Substitutions in a minibinder against a Methanopyri protein adenylyltransferase

The target is a protein adenylyltransferase from Methanopyri, possibly a single domain of it.

Target sequence: MSRGDVPDWYVKYLRRRYRLFLEYVRRWRYWVRRIAEVIRERVDPRAEVIVFGSVVKGRATGGSDVDVLVVTERARELRPHEVAGIVEEELDLPEDHPFEFHLTTPEGFETRWRRFLDEYERVG

Starting binder sequence: PESSSFFRRRYRRRYFRLVFLLLHDYIDNGKIDESVFHSAVSDMYYYDSTHPFFFKDDDDDDD

Here is the predicted structure of the unmutated complex.
């Protein structure tokens, strides 16, 4: 019964969301530049924005996130979801966008993150 | 006060990620059979239909 209950418009809706998601991943360098501008304007003008993971390695698939590490002194007081909310509002990003936000201090980057990052790209 | 909205968005994002992985396998790789794909979509549709918040119009710019 469950398979026969899904209307065609819902499947079409999900396929359209998937195509839009793929466009964000394909154009990830464009979008992370805009993300970095928002972060430096609204969160911390001295923030470092770093992209890592499969997109930087050229191995992104249709299911891949775009991992964005934000390095800022304000990581002591902000949560990743708060930064994500600011960016999402300013850029009018859809709920299902591929950008996964991580947050650390400059000290946390040097002591915890750097040893685990292999390939990454600094934005701007 | 914003926490329930945040958890619902995070929860719904996880569902999209699952569905997008299945769509990738189904459309691009031909690996997944149609019954597995439709079962996952059916589960997602059922969940959305019992949680009306998830069926907000696409024109709504506010989360």
């Amino acid at each position: 019964m469950s398979r026969g209950d899904v209307p065609d418009w819902y499947v079409k809706y999900l396929r359209r969301r998937y195509r839009l998601f793929l466009e964000y991943v394909r154009r990830w360098r464009y979008w992370v530049r805009r993300i970095a501008e928002v972060i430096r304007e609204r969160v911390d003008p001295r923030a470092e924005v770093i992209v890592f993971g499969s997109v930087v390695k050229g191995r992104a698939t249709g299911g891949s996130d775009v991992d964005v590490l934000v390095v800022t002194e304000r990581a002591r007081e902000l949560r990743p979801h708060e930064v994500a909310g600011i960016v999402e509002e300013e850029l009018d990003l859809p709920e299902d966008h591929p950008f996964e936000f991580h947050l650390t201090t400059p000290e946390g980057f040097e002591t915890r993150w750097r040893r685990f990052l292999d390939e990454y790209e600094r934005v701007g | 006060p914003e926490s329930s909205s945040f958890f619902r968005r995070r929860y719904r994002r996880r569902y999209f990620r699952l569905v997008f992985l299945l769509l990738h396998d189904y459309i691009d790789n031909g690996k997944i059979d149609e019954s597995v794909f439709h079962s996952a979509v059916s589960d997602m549709y059922y969940y959305d239909s019992t949680h009306p918040f998830f069926f907000k119009d696409d024109d709504d710019d506010d989360d």

All structures and binding effects described here are predicted by computation, and none is measured in a laboratory.

Round 1 places F37N+M44N+Y45N on the binder: predicted binding is down against the starting design, which serves as the parent. In the parent's second helix, M44 rests on target L14, Y45 covers target V6, P7 and Y10, and F37 grazes target R15. The variant has no reliable pose, plausibly because small, polar asparagines cover this nonpolar surface poorly.

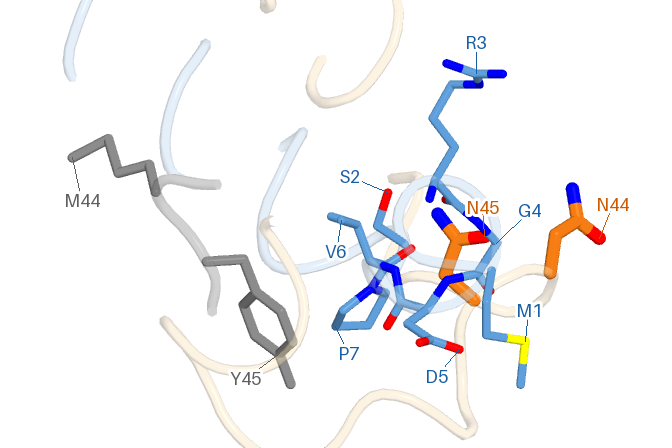
Y45N and M44N, laid onto the parent's pose near target V6 and P7, with old side chains gray, new ones orange and target residues blue. Only one of the repeated predictions is pictured each time, with dashes for its possible hydrogen bonds; the discussion ignores those that don't recur across predictions.

Round 2 evaluates R9L+R13Y+D61G, which is predicted to hurt binding. Binder R9 and R13, in the first helix, lie against target E95. R13 also hydrogen-bonds to target E95 and H97 and forms a salt bridge with E100, while binder D61 has no steady contact. The variant cannot be placed confidently, and removing positive charge from an acidic loop is a likely reason.

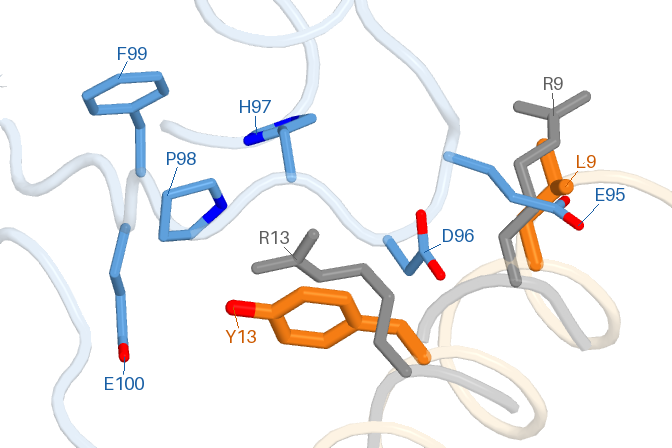
R13Y and R9L beside target E95, H97 and E100.

Bearing F20G+L21F+F37W in round 3, the binder is predicted to bind with about unchanged strength. Glycine gives up binder F20's packing on target R17, F21 and D96 and only brushes Y18. The new phenylalanine at 21 meets target G62 instead of G63, and binder W37 finds no lasting partner. The pose shifts, and binder F16 reaches target Y18 and F21, perhaps standing in for the missing ring. The parent stays.

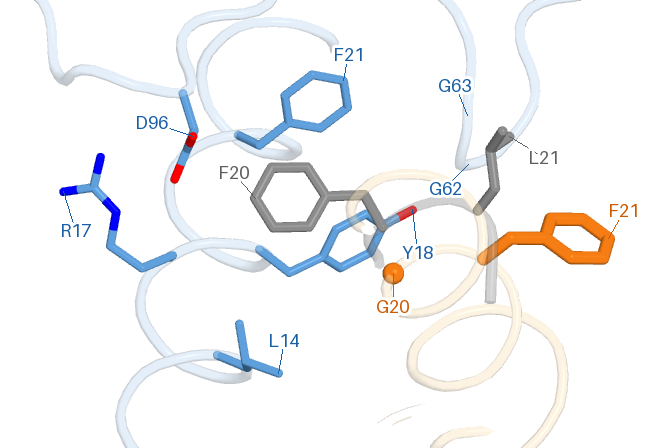
F20G and L21F among target R17, Y18, F21, G62 and G63.

Round 4 tests F37V+M44S+D48P against the target: probable impairment of predicted binding. The parent's M44 contacts target L14, and its D48 hydrogen-bonds to target Y10. No dependable pose emerges for the variant. Serine offers little nonpolar surface and proline can disrupt the second helix, so either could contribute.

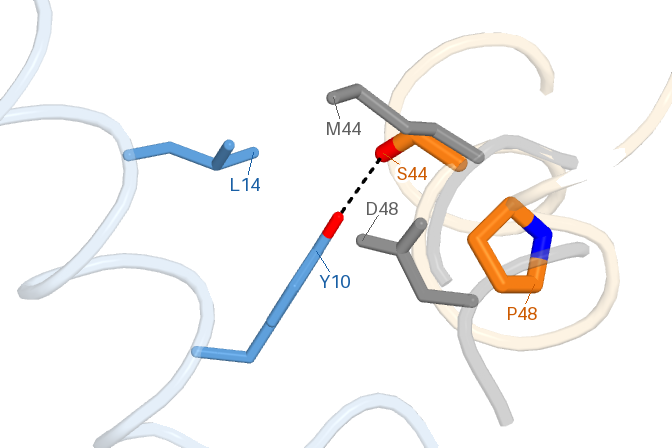
M44S and D48P near target Y10 and L14.

Round 5 puts R13K+D61A+D63Q on the binder: computed binding falls relative to the parent, and the pose becomes uncertain. Neither binder aspartate holds a steady contact, which casts suspicion on position 13. Lysine keeps the charge, but lacks the broad guanidinium group with which arginine can bond to several parts of the target's E95 to E100 stretch at once.

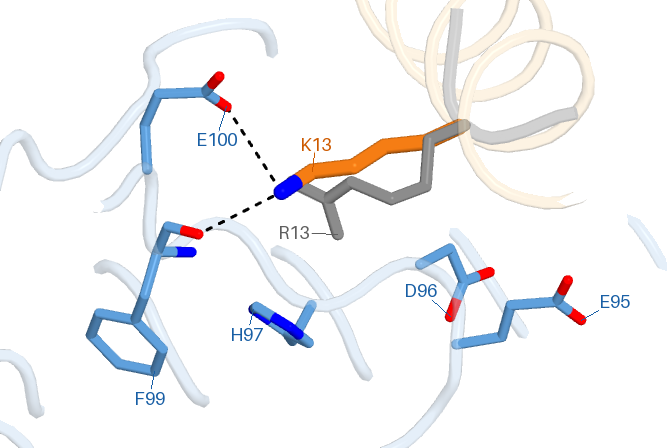
R13K beside target E95, H97 and E100.

In round 6, binding is evaluated for F16R+S39W and is predicted to suffer. Binder F16 sits on target Y13, L14 and D96, whereas binder S39 has no regular partner. The variant yields no trustworthy pose. Arginine could in principle pair with target D96, but it probably makes a poor replacement for a ring against the tyrosine and leucine.

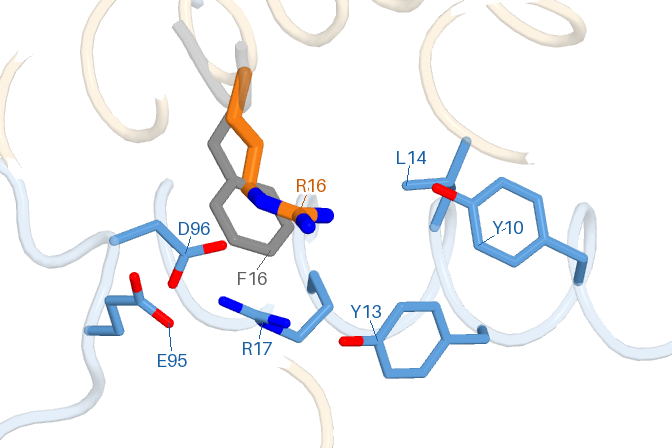
F16R among target Y13, L14 and D96.

Carrying R9S+R17L+S42Y in round 7, the binder is expected to bind less strongly. In the parent, R9 leans on target E95, and R17 both packs on target F21 and pairs with D65. Binder S42 only skims target S2 and V6. The variant's placement is unresolved, so the cause is an inference: two arginines facing acidic residues are gone, and leucine cannot form the salt bridge.

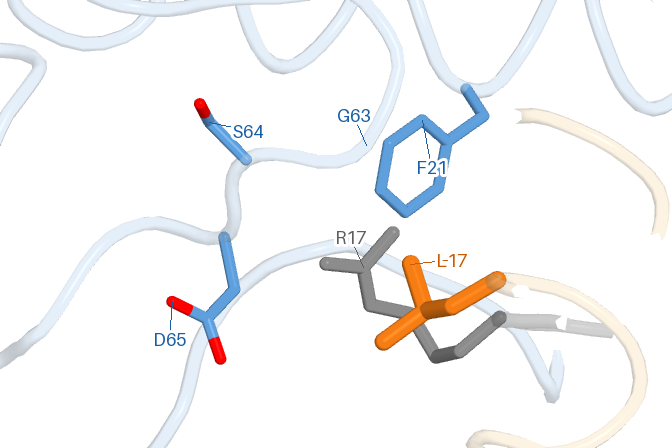
R17L near target F21, G63 and D65.

Round 8 sets Y45W+D48I against the target: a large predicted improvement. Binder W45 retains the contacts with target V6, P7 and Y10 and adds W9. Binder I48 trades a hydrogen bond to target Y10 for packing against it. Binder Y46 also gains target R3, while binder F55 leaves Y10. Fuller nonpolar coverage from the second helix may explain the gain. This variant becomes the parent.

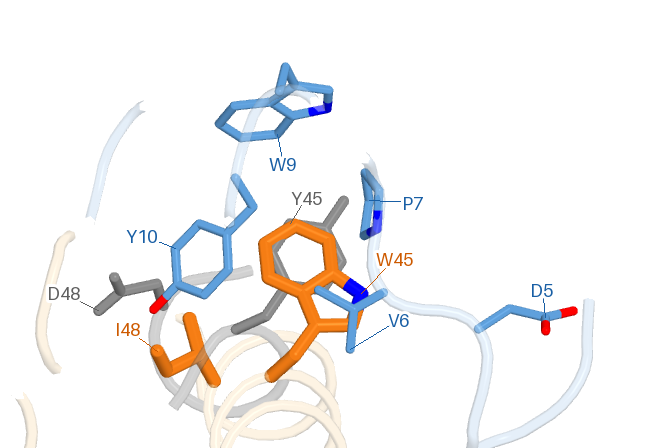
Y45W and D48I against target V6, P7, W9 and Y10.

Round 9 introduces F6V+F16L+R17H on the binder: predicted binding is lower than the new parent's. Valine at 6 no longer reaches target H81, and leucine at 16 keeps target D96 but loses Y13. Histidine at 17 still packs on target F21 and bonds to the loop backbone, yet forfeits salt bridges with D65 and E100. Each shorter side chain gives something up, so the cost may be shared.

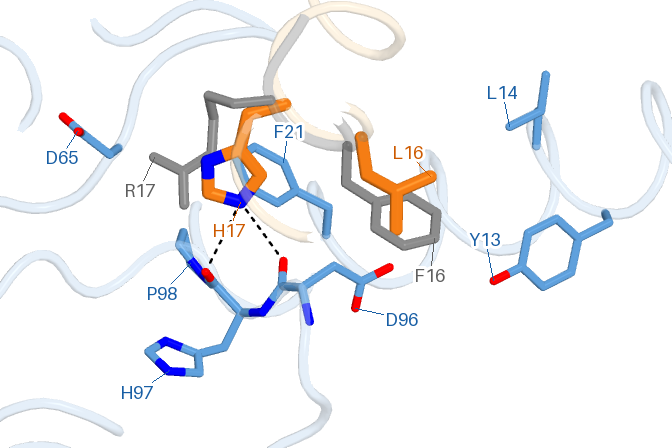
R17H and F16L near target Y13, F21, D65, D96 and H97.

Round 10 assesses L23F+H24W+W45Y, which helps predicted binding. In the first helix, F23 adds target R15 to its contacts with L14 and Y18, and W24 adds target Y18 to T61 and G62. Returning binder position 45 to tyrosine gives up target W9, and a few contacts elsewhere lapse. The larger rings around target Y18 seem to outweigh these losses, and tryptophan at 45 appears dispensable. All three substitutions carry forward.

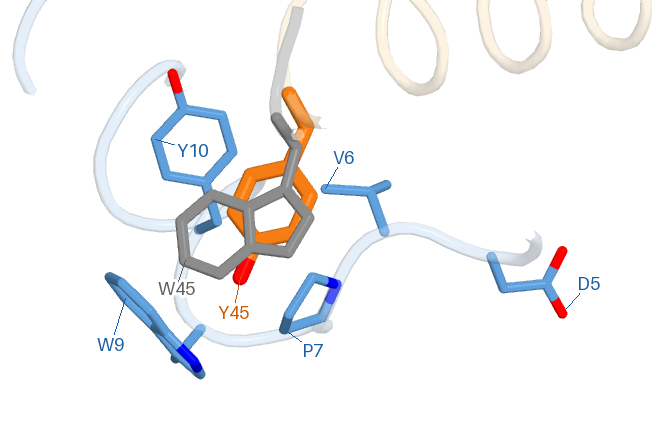
W45Y beside target V6, P7, W9 and Y10.

With E2G+F20T+Y46E in round 11, the binder is predicted to bind far less strongly. Threonine at 20 still touches target Y18 and F21 and picks up G62, but loses R17 and D96. Binder position 2 stays free of steady contacts, and position 46 is marginal before and after. The lost ring is a natural suspect, although glycine was tolerated there in round 3, with different companions and a shifted pose.

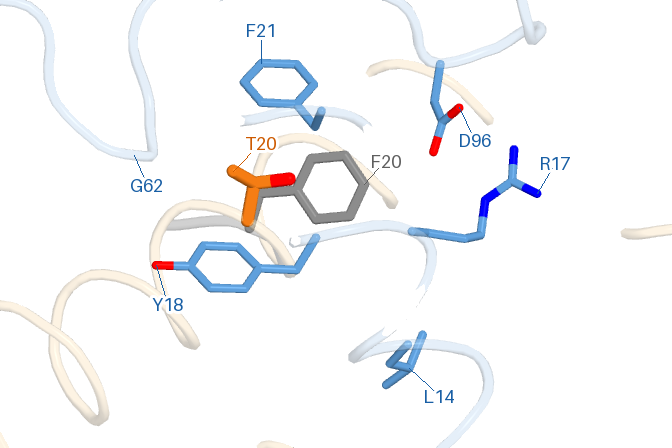
F20T among target R17, Y18, F21, G62 and D96.

Round 12 tries H38M+V41I+D61A against the target: a probable improvement in computed binding. Binder I41, one carbon larger than valine, keeps target V6 and also reaches L14. Binder M38 makes glancing contact with target V11, and A61 remains without a steady partner. A closer nonpolar fit along the second helix is a reasonable explanation, though no single substitution is isolated. This variant is the new parent.

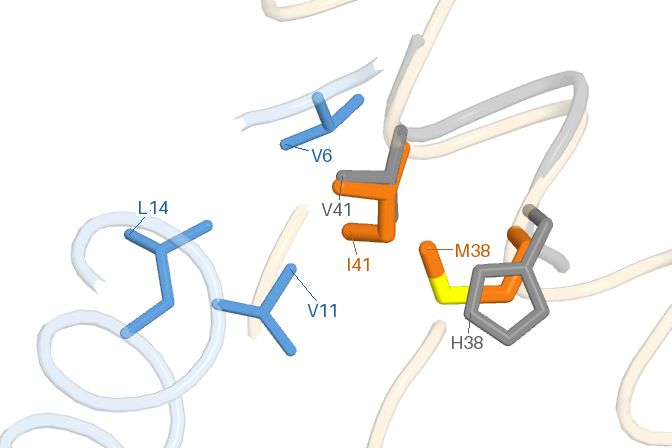
V41I and H38M near target V6, V11 and L14.

Round 13 makes F6Q+D28W+Y45V on the binder: predicted binding is far below the parent's, with no convincing pose. The substitutions remove the binder's F6 ring from target H81, its D28 hydrogen bond from target Y18, and its Y45 ring from target V6, P7 and Y10. Valine is nonpolar but probably too short to span that last patch.

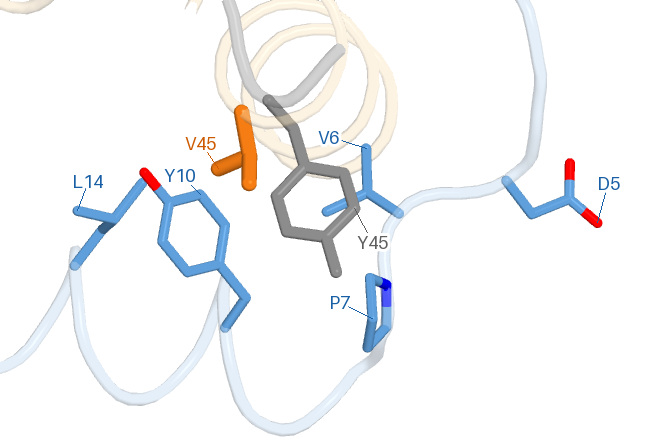
Y45V, laid onto the parent's pose, near target V6, P7 and Y10.

Round 14 examines R12D+F20M+D58E, which is predicted to hurt binding badly. At binder position 12, a salt bridge with target E95 turns into two negative charges side by side. Methionine at 20 holds target Y18 and F21 but not R17 or D96, and binder W24 loses target Y18. Binder position 58 has no steady contact either way. Repulsion and thinner packing probably act together.

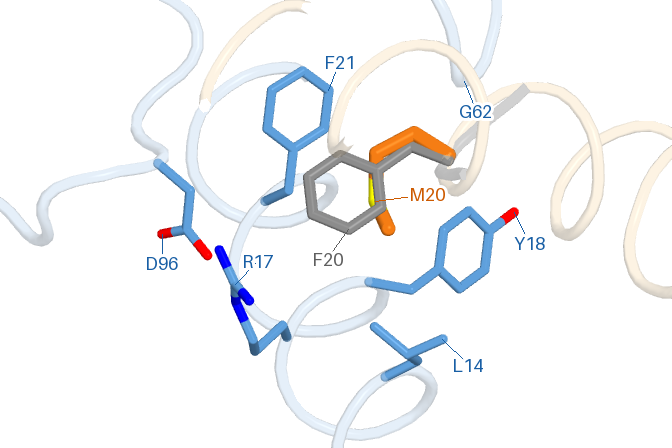
F20M among target R17, Y18, F21 and D96.

Bearing F23L+I41P+I48V in round 15, the binder is expected to bind much more weakly. In the parent, F23 covers target L14, R15 and Y18, I41 meets target V6 and L14, and I48 meets target Y10. The variant has no well-defined pose. Leucine at 23 was compatible with a pose in earlier parents, so proline within the second helix is the stronger suspect, possibly compounded by the smaller side chains.

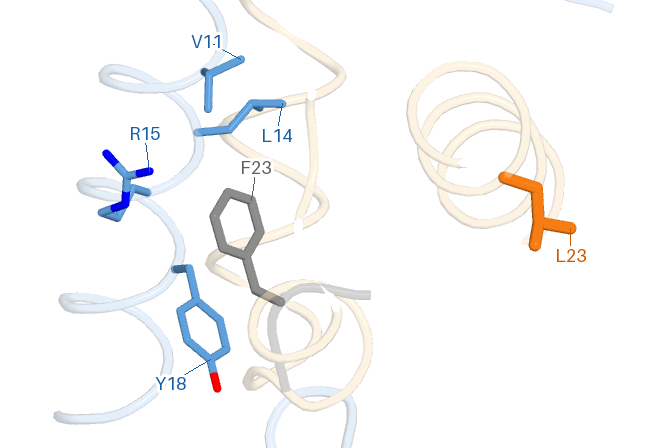
F23L, laid onto the parent's pose, near target L14, R15 and Y18.

Round 16 tests I48D+D57E against the target: probable impairment in the prediction. Aspartate at 48 restores the original hydrogen bond to target Y10 in place of packing, and binder I41 moves from target L14 to Y10. Binder position 57 has no steady contact in either form. Read with round 8, this suggests that target Y10 is better served here by a nonpolar neighbor than by a hydrogen bond.

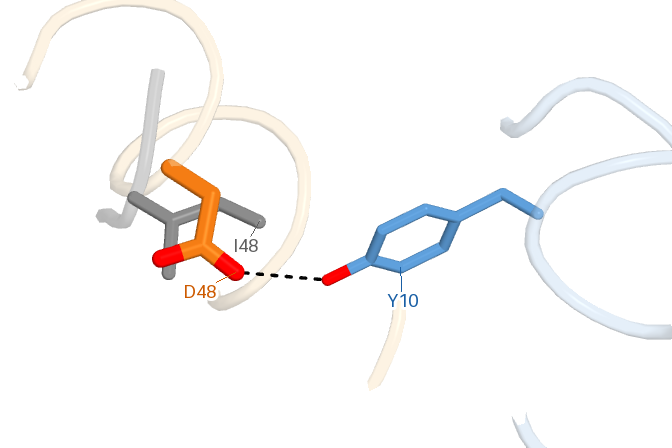
I48D beside target Y10.

Round 17 places R13Y+F23I+D28Y on the binder: computed binding drops sharply against the parent. The parent's R13 bonds to the backbone of target E95, H97 and F99 and pairs with E100, a network tyrosine cannot reproduce. Its F23 ring and its D28 hydrogen bond, both at target Y18, are replaced too. The variant cannot be positioned reliably, so these likely costs cannot be separated.

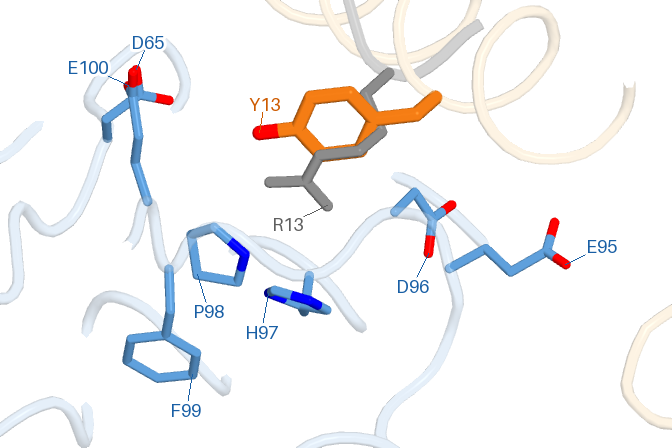
R13Y near target E95, H97, F99 and E100.

Round 18 evaluates R13K+F20Y+I48D, which greatly weakens predicted binding. Binder K13 keeps the salt bridge with target E100 but none of the backbone hydrogen bonds, and binder D48 scarcely reaches target Y10. Binder Y20 preserves its packing and adds hydrogen bonds to target R17 and D96, while binder R12 ends up near the like-charged target R17. The new bonds apparently fail to offset the losses, which leaves tyrosine's own effect open.

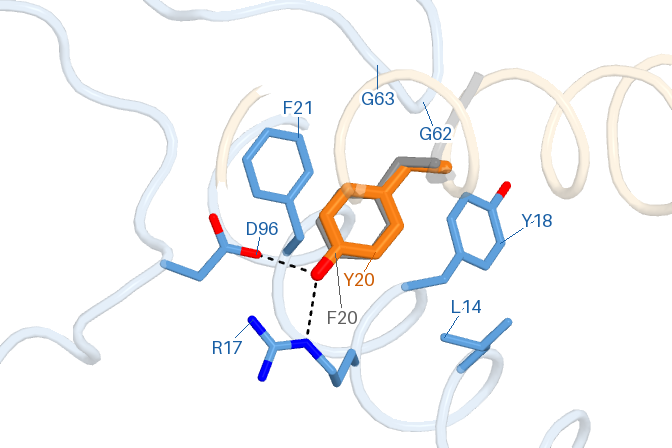
F20Y among target R17, Y18, F21 and D96.

The best design overall is the parent from round 12. It differs from the start by L23F+H24W+H38M+V41I+D48I+D61A, has a confidently modelled interface, and is predicted to bind far better.

Final binder sequence: PESSSFFRRRYRRRYFRLVFLLFWDYIDNGKIDESVFMSAISDMYYYISTHPFFFKDDDDADD

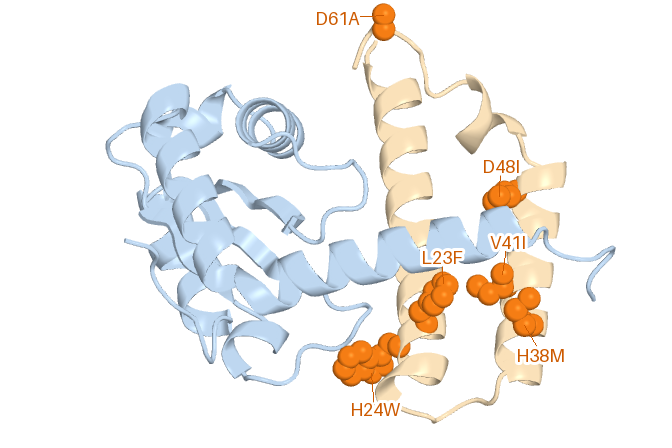
The whole final complex, with the target pale blue, the binder pale orange and side chains that differ from the start as orange spheres.

The predictions favor a binder that combines positive charge with broad nonpolar packing, though every round changes several positions and the individual preferences are inferred. Facing the target's acidic residues, they favor arginine at binder positions 9, 12, 13 and 17. Binder R13 stands out for gripping the backbone of target E95, H97 and F99 as well as the E100 side chain, and binder R17 pairs with target D65 and E100.

Along the first helix, the predictions favor aromatic rings: binder F16, F20, F23 and W24 over the surface formed by target L14, Y18 and F21, and binder F6 at target H81. Binder D28 supplies a hydrogen bond to target Y18. On the second helix, they favor isoleucine at 41 and 48 and tyrosine or tryptophan at 45, covering target V6, P7, Y10 and L14.

The predictions disfavor variants that replace the interface arginines, even with lysine at 13, or put an acid next to target E95. They also generally disfavor smaller or polar side chains at the packing positions, and proline in the second helix. The binder's acidic tail makes no steady contact with the target and shows no clear preference.